# Substitutions in a nanobody against a Flavobacterium SRPBCC protein

Target, an SRPBCC domain-containing protein from Flavobacterium sp.: MTTVSTTIKNKTVAEVWEFFTNPKHVINWNFAGEDWHCPKAENQLEVGKSFTYRMEAKDGESGFNFTGIYTEIEPFSKINYVLADERKILITFTEIENGIEIIEKFDPENENPENLQQEGWQMILNNLKKYIEKN

Starting binder, a 115-residue nanobody (VHH): EVQLVESGGGLVQAGESLRLSCAASGSILSKYDVGWYRQPPGKQREGVAAISPTGITWYAESVKGRFAISKANAKNTVYLQMNSLRPEDTAVYYCKVWRFDITYWGQGTQVTVSS

Folding the sequences together gives this model.
């Protein structure tokens, strides 16, 4: 599994959880790069249910739906889901001295270089940090 | 839609160099990861080199130290400099761009390295 992480300052774990899971917030951070945006998000935060986040190029040239099915949820602590090809994503939220640590671990796909996949996932997590800390 | 056109392939002798170019429609270098893939005769397509929107690179072990990927943002073009070519580098070389589930492929350009 490949790991990305960030820390969120001056927020409680409940606040971070809300920013991470509520579609009204997800549309503000769930995109990889400045030329992308997330115009729509839906989330049924229950084991066996799904989320769908729409990622589109800002110029309208392309887009796709990012969909996962939840396998484990521990409120304010853990979110696990799988993609359609059964790759796993494991997310933890941990209280630390100076805020909240978010760790994401994911199964990389075999078509593209792992280090470039890691950078893309880290970019989204960095957007989340930026969004949370400004709100 | 992104359109990709490869050029610069051809026949060369072992030990020589080639530079491949991939010209894209629109601005790809700020949006997509970009890479070169190759399909040797009778084999599966394999990754050769890649570069992210922020400049992070990757190389297959078989080409490390011999090949270099670069990009020219103003020209919407990605390059593969191939030095010290070997007969086993013979393949159709494809330009590919991707971001998560979005993928676009070029048509491919033939590189043949004779001994």
């Amino acid at each position: 599994m490949t790991t990305v992480s960030t820390t969120i300052k001056n927020k409680t774990v409940a606040e971070v959880w809300e920013f991470f899971t509520n579609p009204k917030h997800v549309i503000n951070w769930n995109f990889a790069g400045e030329d992308w945006h997330c115009p729509k998000a839906e989330n049924q935060l229950e084991v066996g249910k799904s989320f769908t986040y729409r990622m589109e190029a800002k110029d309208g040239e392309s887009g796709f739906n990012f969909t996962g099915i939840y396998t484990e949820i521990e409120p304010f602590s853990k979110i696990n889901y799988v993609l359609a090809d059964e790759r796993k994503i494991l997310i933890t939220f941990t209280e630390i001295e100076n805020g909240i640590e978010i760790i994401e671990k994911f199964d990389p796909e075999n078509e593209n270089p792992e280090n470039l996949q890691q950078e893309g996932w880290q970019m989204i997590l960095n957007n989340l940090k930026k969004y949370i800390e400004k709100n | 839609e992104v359109q990709l056109v490869e050029s610069g392939g051809g026949l060369v002798q072992a030990g020589e160099s080639l530079r491949l170019s991939c010209a894209a429609s629109g601005s790809i270098l700020s949006k997509y990861d970009v890479g070169w893939y190759r399909q040797p005769p009778g084999k599966q397509r394999e990754g050769v080199a890649a570069i992210s929107p922020t400049g992070i690179t990757w190389y297959a072990e078989s080409v490390k130290g011999r090949f270099a990927i670069s990009k020219a943002n103003a020209k919407n073009t990605v390059y593969l400099q191939m030095n010290s070519l070997r007969p086993e580098d013979t393949a159709v070389y494809y330009c590919k761009v991707w971001r998560f589930d979005i993928t676009y492929w070029g048509q491919g350009t033939q590189v043949t390295v004779s001994s």

The site on the target spans a helical stretch from N115 to I124, strand residues S62 to F66, and loops carrying W36, E61 and P113. It mixes hydrophobic patches with acidic side chains. Numbering runs sequentially along each chain and follows no antibody scheme.

All structures and binding effects here are model predictions, not experimental findings. Each step modifies the parent sequence, meaning the best design up to that point.

## I102→T

Binder I102, in CDR3, packs against target W36, G63 and F64. With I102→T in place, predicted binding is weaker than for the parent sequence, which is kept. Threonine only grazes G63 and F64, and binder Y32 and Y104 lose their hydrogen bonds to target E61. A smaller, polar side chain probably covers this aromatic patch less well.

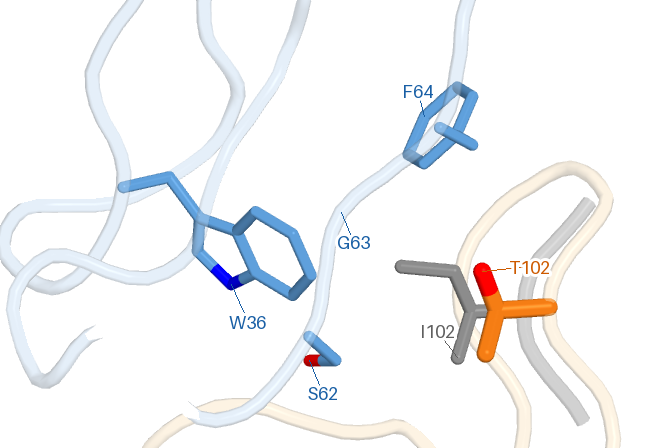
I102→T beside target W36, G63 and F64, with the old side chain in gray, the new one in orange and target residues in blue. Throughout, dashed lines are the polar contacts of just the one model drawn; the discussion ignores those that don't recur across predictions.

## A50→K + F100→I

Binder A50, in CDR2, lightly contacts target P113 and L116, while CDR3's F100 lies against target A32, M55, F64, G120, W121 and I124. The paired change sharply decreases predicted affinity and is dropped. The model cannot place this variant reliably. A long, charged lysine may fit poorly beside proline and leucine, but neither substitution is tested alone.

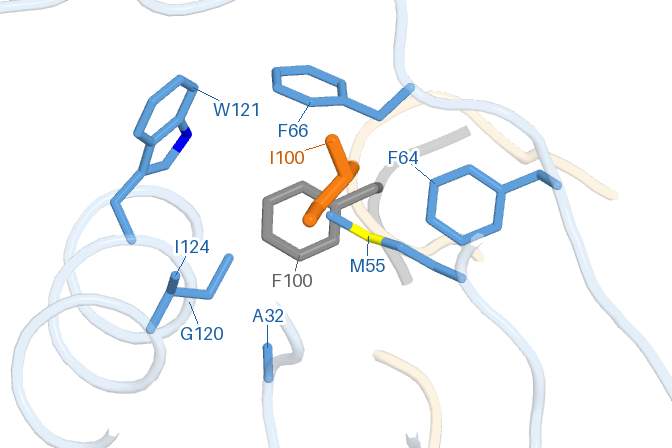
F100→I among target A32, M55, F64, W121 and I124.

## S52→G + I102→T

Binder S52, in CDR2, rests on target L116 and hydrogen-bonds to E119; binder I102 covers target W36, G63 and F64. The pair likely disfavors complex formation and is not kept. Glycine has no hydroxyl to offer E119, threonine makes only glancing contacts, and binder K31 loses its salt bridge to target E61. Since I102→T alone gives a similar predicted loss, the glycine may add little harm.

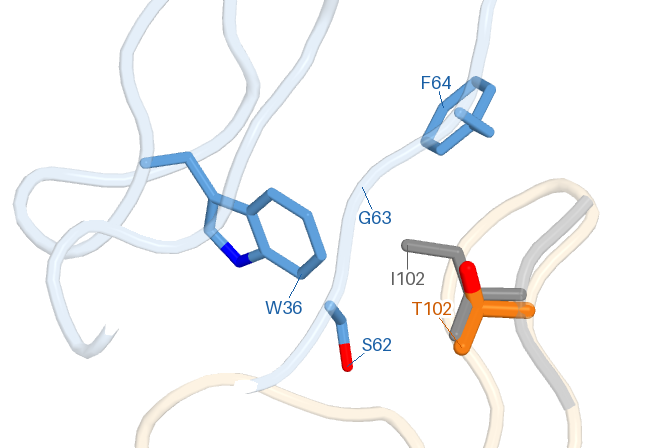
I102→T beside target W36, S62, G63 and F64.

## F100→T

Binder F100 fills the hydrophobic area around target F64, W121 and I124. With threonine there, predicted binding is about the same, and the parent sequence stays. T100 packs only on target F64, which binder R99 now also reaches. The contacts do not explain why so much packing can go at so little cost.

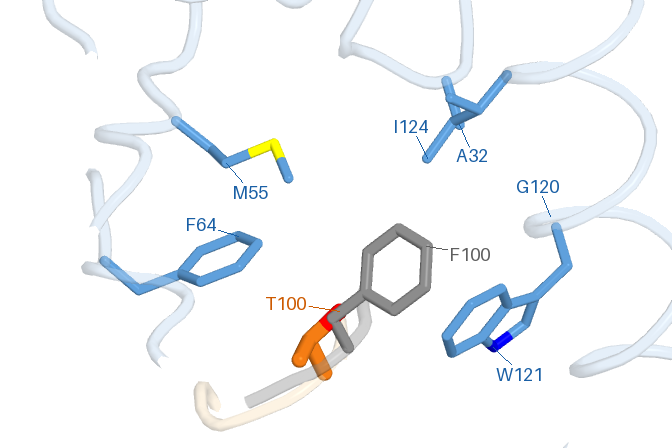
F100→T with target A32, F64, W121 and I124.

## D33→G

Binder D33, in CDR1, packs on target L116 and sits near the like charge of E119. The D33→G change greatly decreases predicted affinity and is discarded. No dependable pose emerges. Although glycine removes a possible repulsion, the aspartate may matter more for its fit against L116 or for the local shape of the binder.

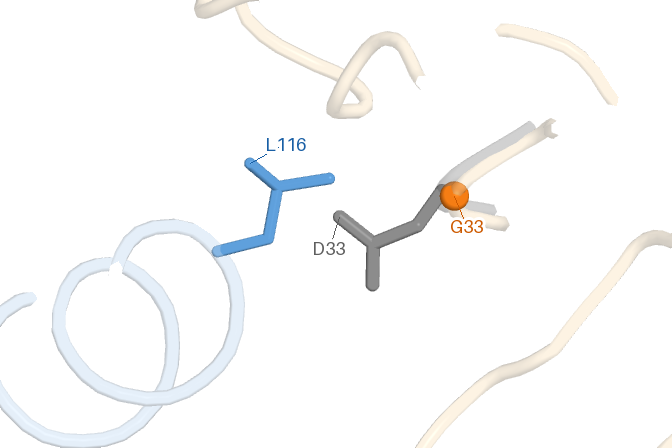
D33→G next to target L116.

## F100→M

The ring of binder F100 touches target A32, M55, F64, G120, W121 and I124. F100→M likely leaves complex formation essentially unaffected, so phenylalanine remains. Methionine settles on target F64 and F66. Like threonine, it keeps the F64 contact, suggesting that an aromatic ring is optional here. Both variants also lose the hydrogen bond from binder Y32 to target E61, which therefore seems dispensable.

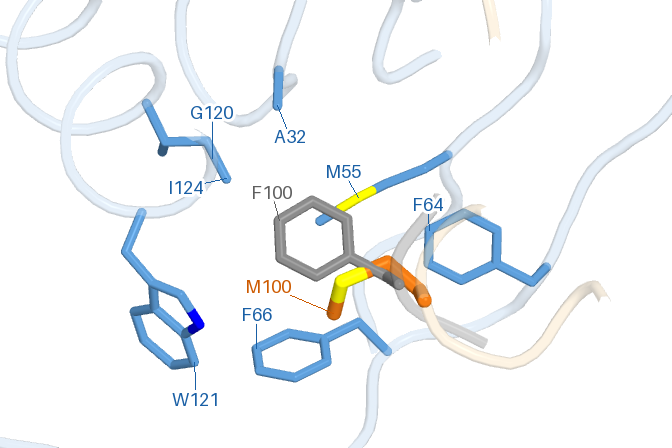
F100→M with target F64, F66, W121 and I124.

## S52→T

Binder S52 contacts target L116 and donates a hydrogen bond to E119. With S52→T in place, predicted binding is much weaker, and serine is retained. Threonine still packs on L116 but loses the hydrogen bond, and a new salt bridge from binder R99 to E119 does not compensate. The added methyl group may crowd a tight spot against the helix.

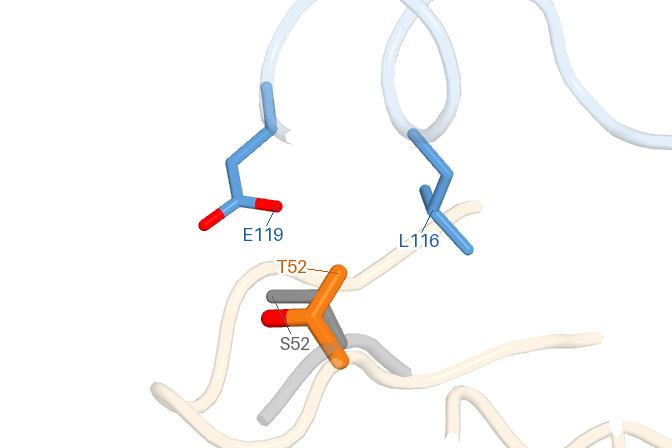
S52→T beside target L116 and E119.

## D101→E

Binder D101, in CDR3, packs on target F64. The D101→E change increases predicted affinity and enters the parent sequence. Glutamate also packs on F64, so the contacts offer no clear explanation. Its extra methylene may let it lie along the ring while keeping the charge in solvent.

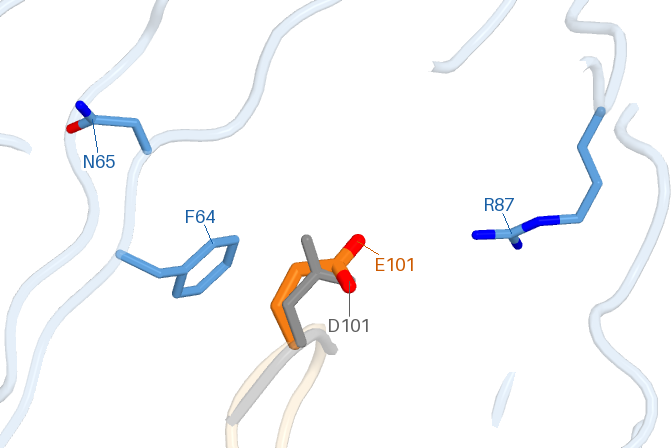
D101→E near target F64, N65 and R87.

## I56→V

Binder I56, in CDR2, leans on target E119. I56→V likely makes little difference to complex formation and is not carried forward. Valine keeps the same contact, so the methyl group it lacks appears to contribute little.

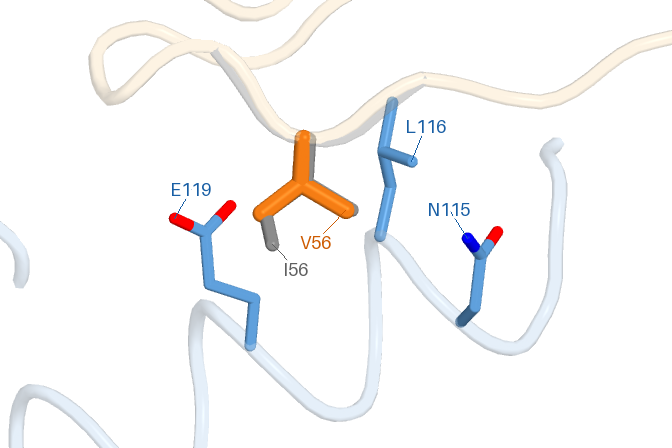
I56→V beside target N115, L116 and E119.

## D33→Y

Binder D33 lies against target L116, close to the negative charge of E119. With tyrosine in its place, predicted binding is far weaker, and the parent sequence stands. Y33 packs on L116 and hydrogen-bonds to both its backbone and E119, while binder S52 loses contact with L116. The new bonds look favorable, but the bulky ring may displace its neighbors. Together with the glycine result, this suggests that aspartate suits the position despite its charge.

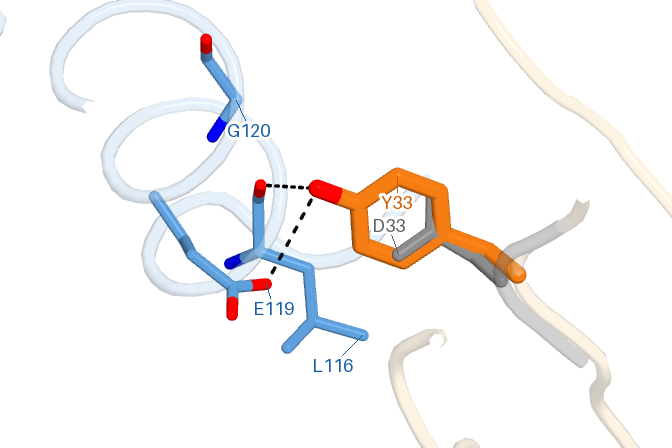
D33→Y with target L116, E119 and G120.

## Y32→K + F100→S

Binder Y32, in CDR1, packs on target W36 and hydrogen-bonds to E61 and S62; binder F100 now contacts target A32, M55, F64 and I124. The double change steeply decreases predicted affinity and is set aside. The modelled pose is too uncertain to interpret. Removing aromatic rings from both loops may leave too little hydrophobic contact, though the separate effects are unknown.

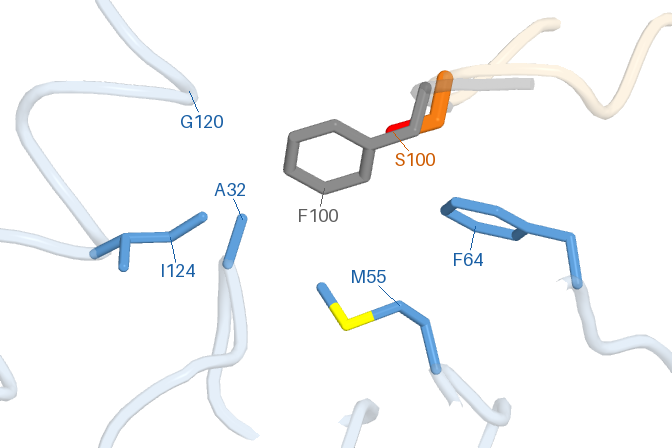
F100→S among target A32, M55, F64 and I124.

## W98→F

Binder W98, in CDR3, packs against target N112, P113 and L116. W98→F likely disfavors complex formation, so tryptophan stays. Phenylalanine touches the same residues, and binder F100 regains contact with target G120 and W121. No lost contact accounts for the result, but the broader indole may cover this surface more fully.

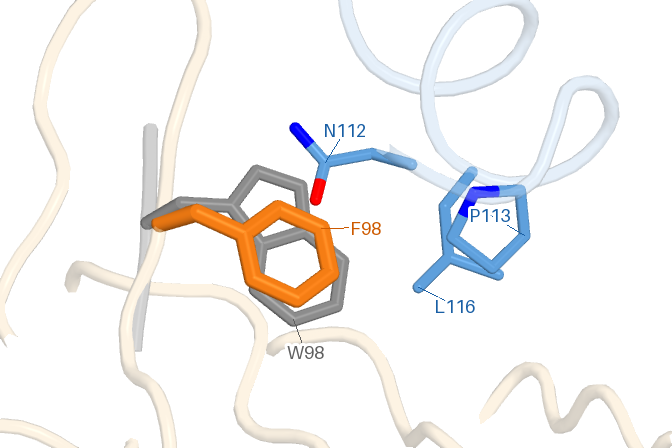
W98→F against target N112, P113 and L116.

## T54→H + F100→I

Binder T54, in CDR2, hydrogen-bonds to target E119, and binder F100 packs on target A32, M55, F64 and I124. With both replaced, predicted binding is much weaker, and neither substitution is adopted. Histidine gives up E119 to rest on target M123, isoleucine retains only F64, and binder R99 loses its bond to the backbone of target A32. Threonine and methionine are tolerated at 100, which casts suspicion on the histidine, but isoleucine appears only in pairs that fare badly and cannot be cleared.

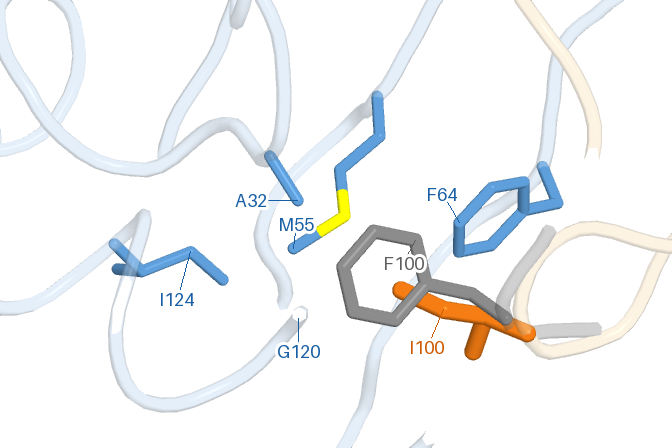
F100→I with target A32, M55, F64 and I124.

## I56→L + R99→H

Binder I56 touches target E119, while R99, in CDR3, packs on target W36 and hydrogen-bonds to the backbone of A32. This pair increases predicted affinity, and both substitutions join E101 in the parent sequence. Leucine spreads across target N115, L116 and E119, and histidine trades the hydrogen bond for packing on A32 alongside W36. Binder T54 gains packing on target E119, and binder F100 on target G120 and W121. A closer fit is the plausible reason, with no way to divide the credit.

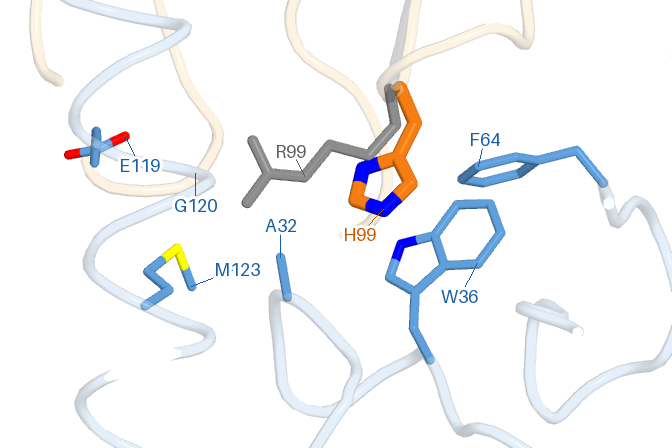
R99→H near target A32, W36 and F64.

## K31→I + S52→K

Binder K31, in CDR1, contacts target D35 and W36 and forms salt bridges with D59 and E61; binder S52 touches target L116 and hydrogen-bonds to E119. The pair likely disfavors complex formation strongly and is rejected. Isoleucine keeps the D35 and W36 contacts but cannot form salt bridges. K52 packs on L116 and E119 and bonds to the L116 backbone, while binder D33 loses L116. Lost charge pairing, crowding at 52, or both could be responsible.

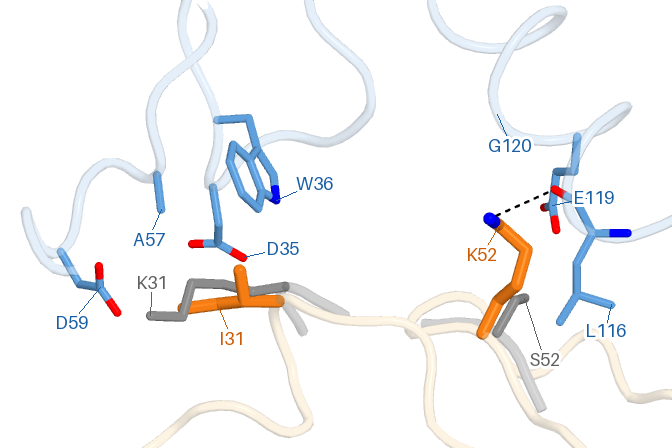
K31→I + S52→K with target D35, W36, D59, L116 and E119.

## L56→R + W58→V

In CDR2, binder L56 covers target N115, L116 and E119, and binder W58 packs on target P113 and N115. With L56→R + W58→V in place, predicted binding is weaker, and the parent sequence is unchanged. Arginine touches N115 and L116 without pairing with E119, and valine contacts P113 and L116. Binder D33 and S52 both lose L116. The pair may loosen the fit of CDR2 against the helix.

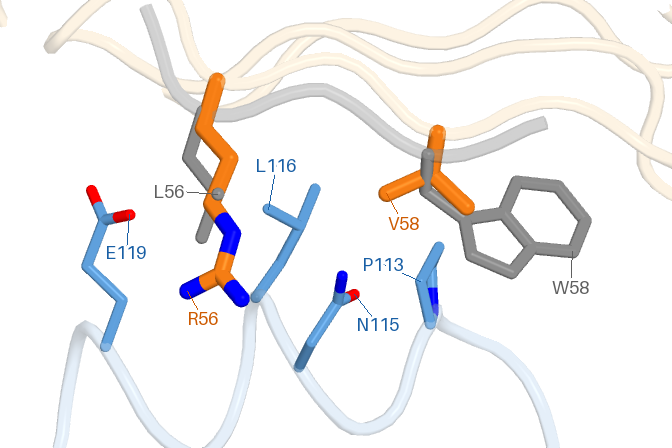
L56→R + W58→V beside target P113, N115, L116 and E119.

## K96→D + F100→E

Binder K96, in CDR3, hydrogen-bonds to target N112, and binder F100 packs on target A32, F64, G120 and W121. The combined change greatly decreases predicted affinity and is not retained. The model finds no trustworthy arrangement for the complex. D96 could repel nearby target E111, and E100 would bring a charge into a hydrophobic area; either may contribute.

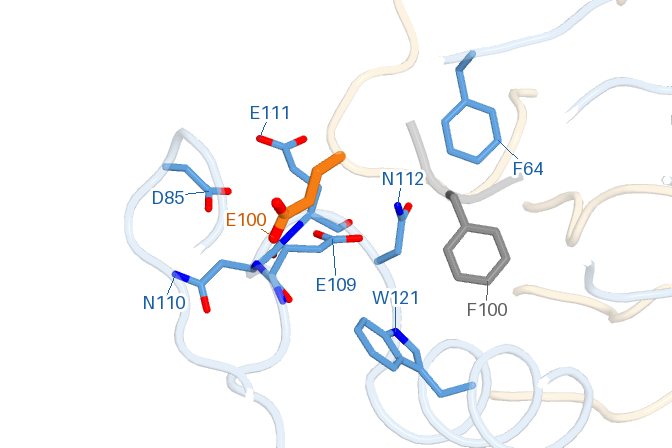
F100→E, with the variant laid onto the earlier design's pose, shown with target F64, E109, E111 and W121.

## The resulting design

The best design carries I56→L + R99→H + D101→E. It is predicted to bind far better than the starting nanobody, with a confidently modelled interface.

Final sequence: EVQLVESGGGLVQAGESLRLSCAASGSILSKYDVGWYRQPPGKQREGVAAISPTGLTWYAESVKGRFAISKANAKNTVYLQMNSLRPEDTAVYYCKVWHFEITYWGQGTQVTVSS

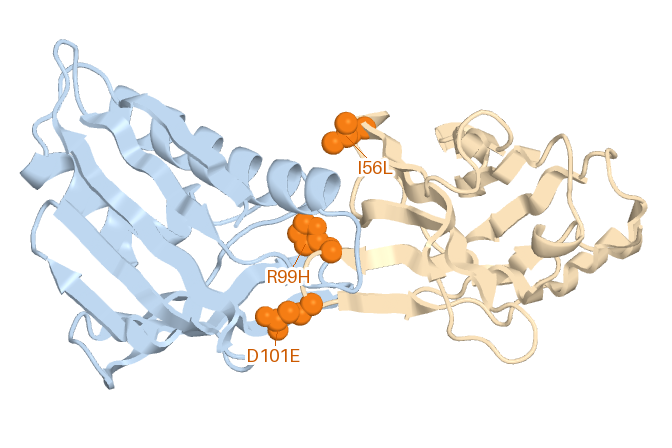
The whole final complex, with the target in pale blue, the binder in pale orange and the side chains that differ from the start as orange spheres.

## What the target wants from a binder

Along the target's helix and neighboring loop, the predictions favor a large aromatic at binder 98, over target P113 and L116, and compact polar residues at binder 33 and 52. D33 does much better than glycine or tyrosine, and S52 much better than threonine. The best design also keeps binder T54 bonded to target E119, an aliphatic side chain at 56 and tryptophan at 58.

Around target W36 and F64, the predictions favor hydrophobic I102, glutamate over aspartate at 101, and H99 in company with L56. Binder position 100 accepts phenylalanine, methionine or threonine, all of which touch target F64. Binder K31 supplies positive charge to target D59 and E61, Y32 packs on target W36, and K96 bonds to target N112, although these are tested only in pairs.

The predictions argue against adding bulk at binder 33 or 52 and against shrinking 33, 98 or 102. More tentatively, they disfavor lysine at 50, new acidic residues at 96 and 100, and the removal of lysines near the target's acidic loops.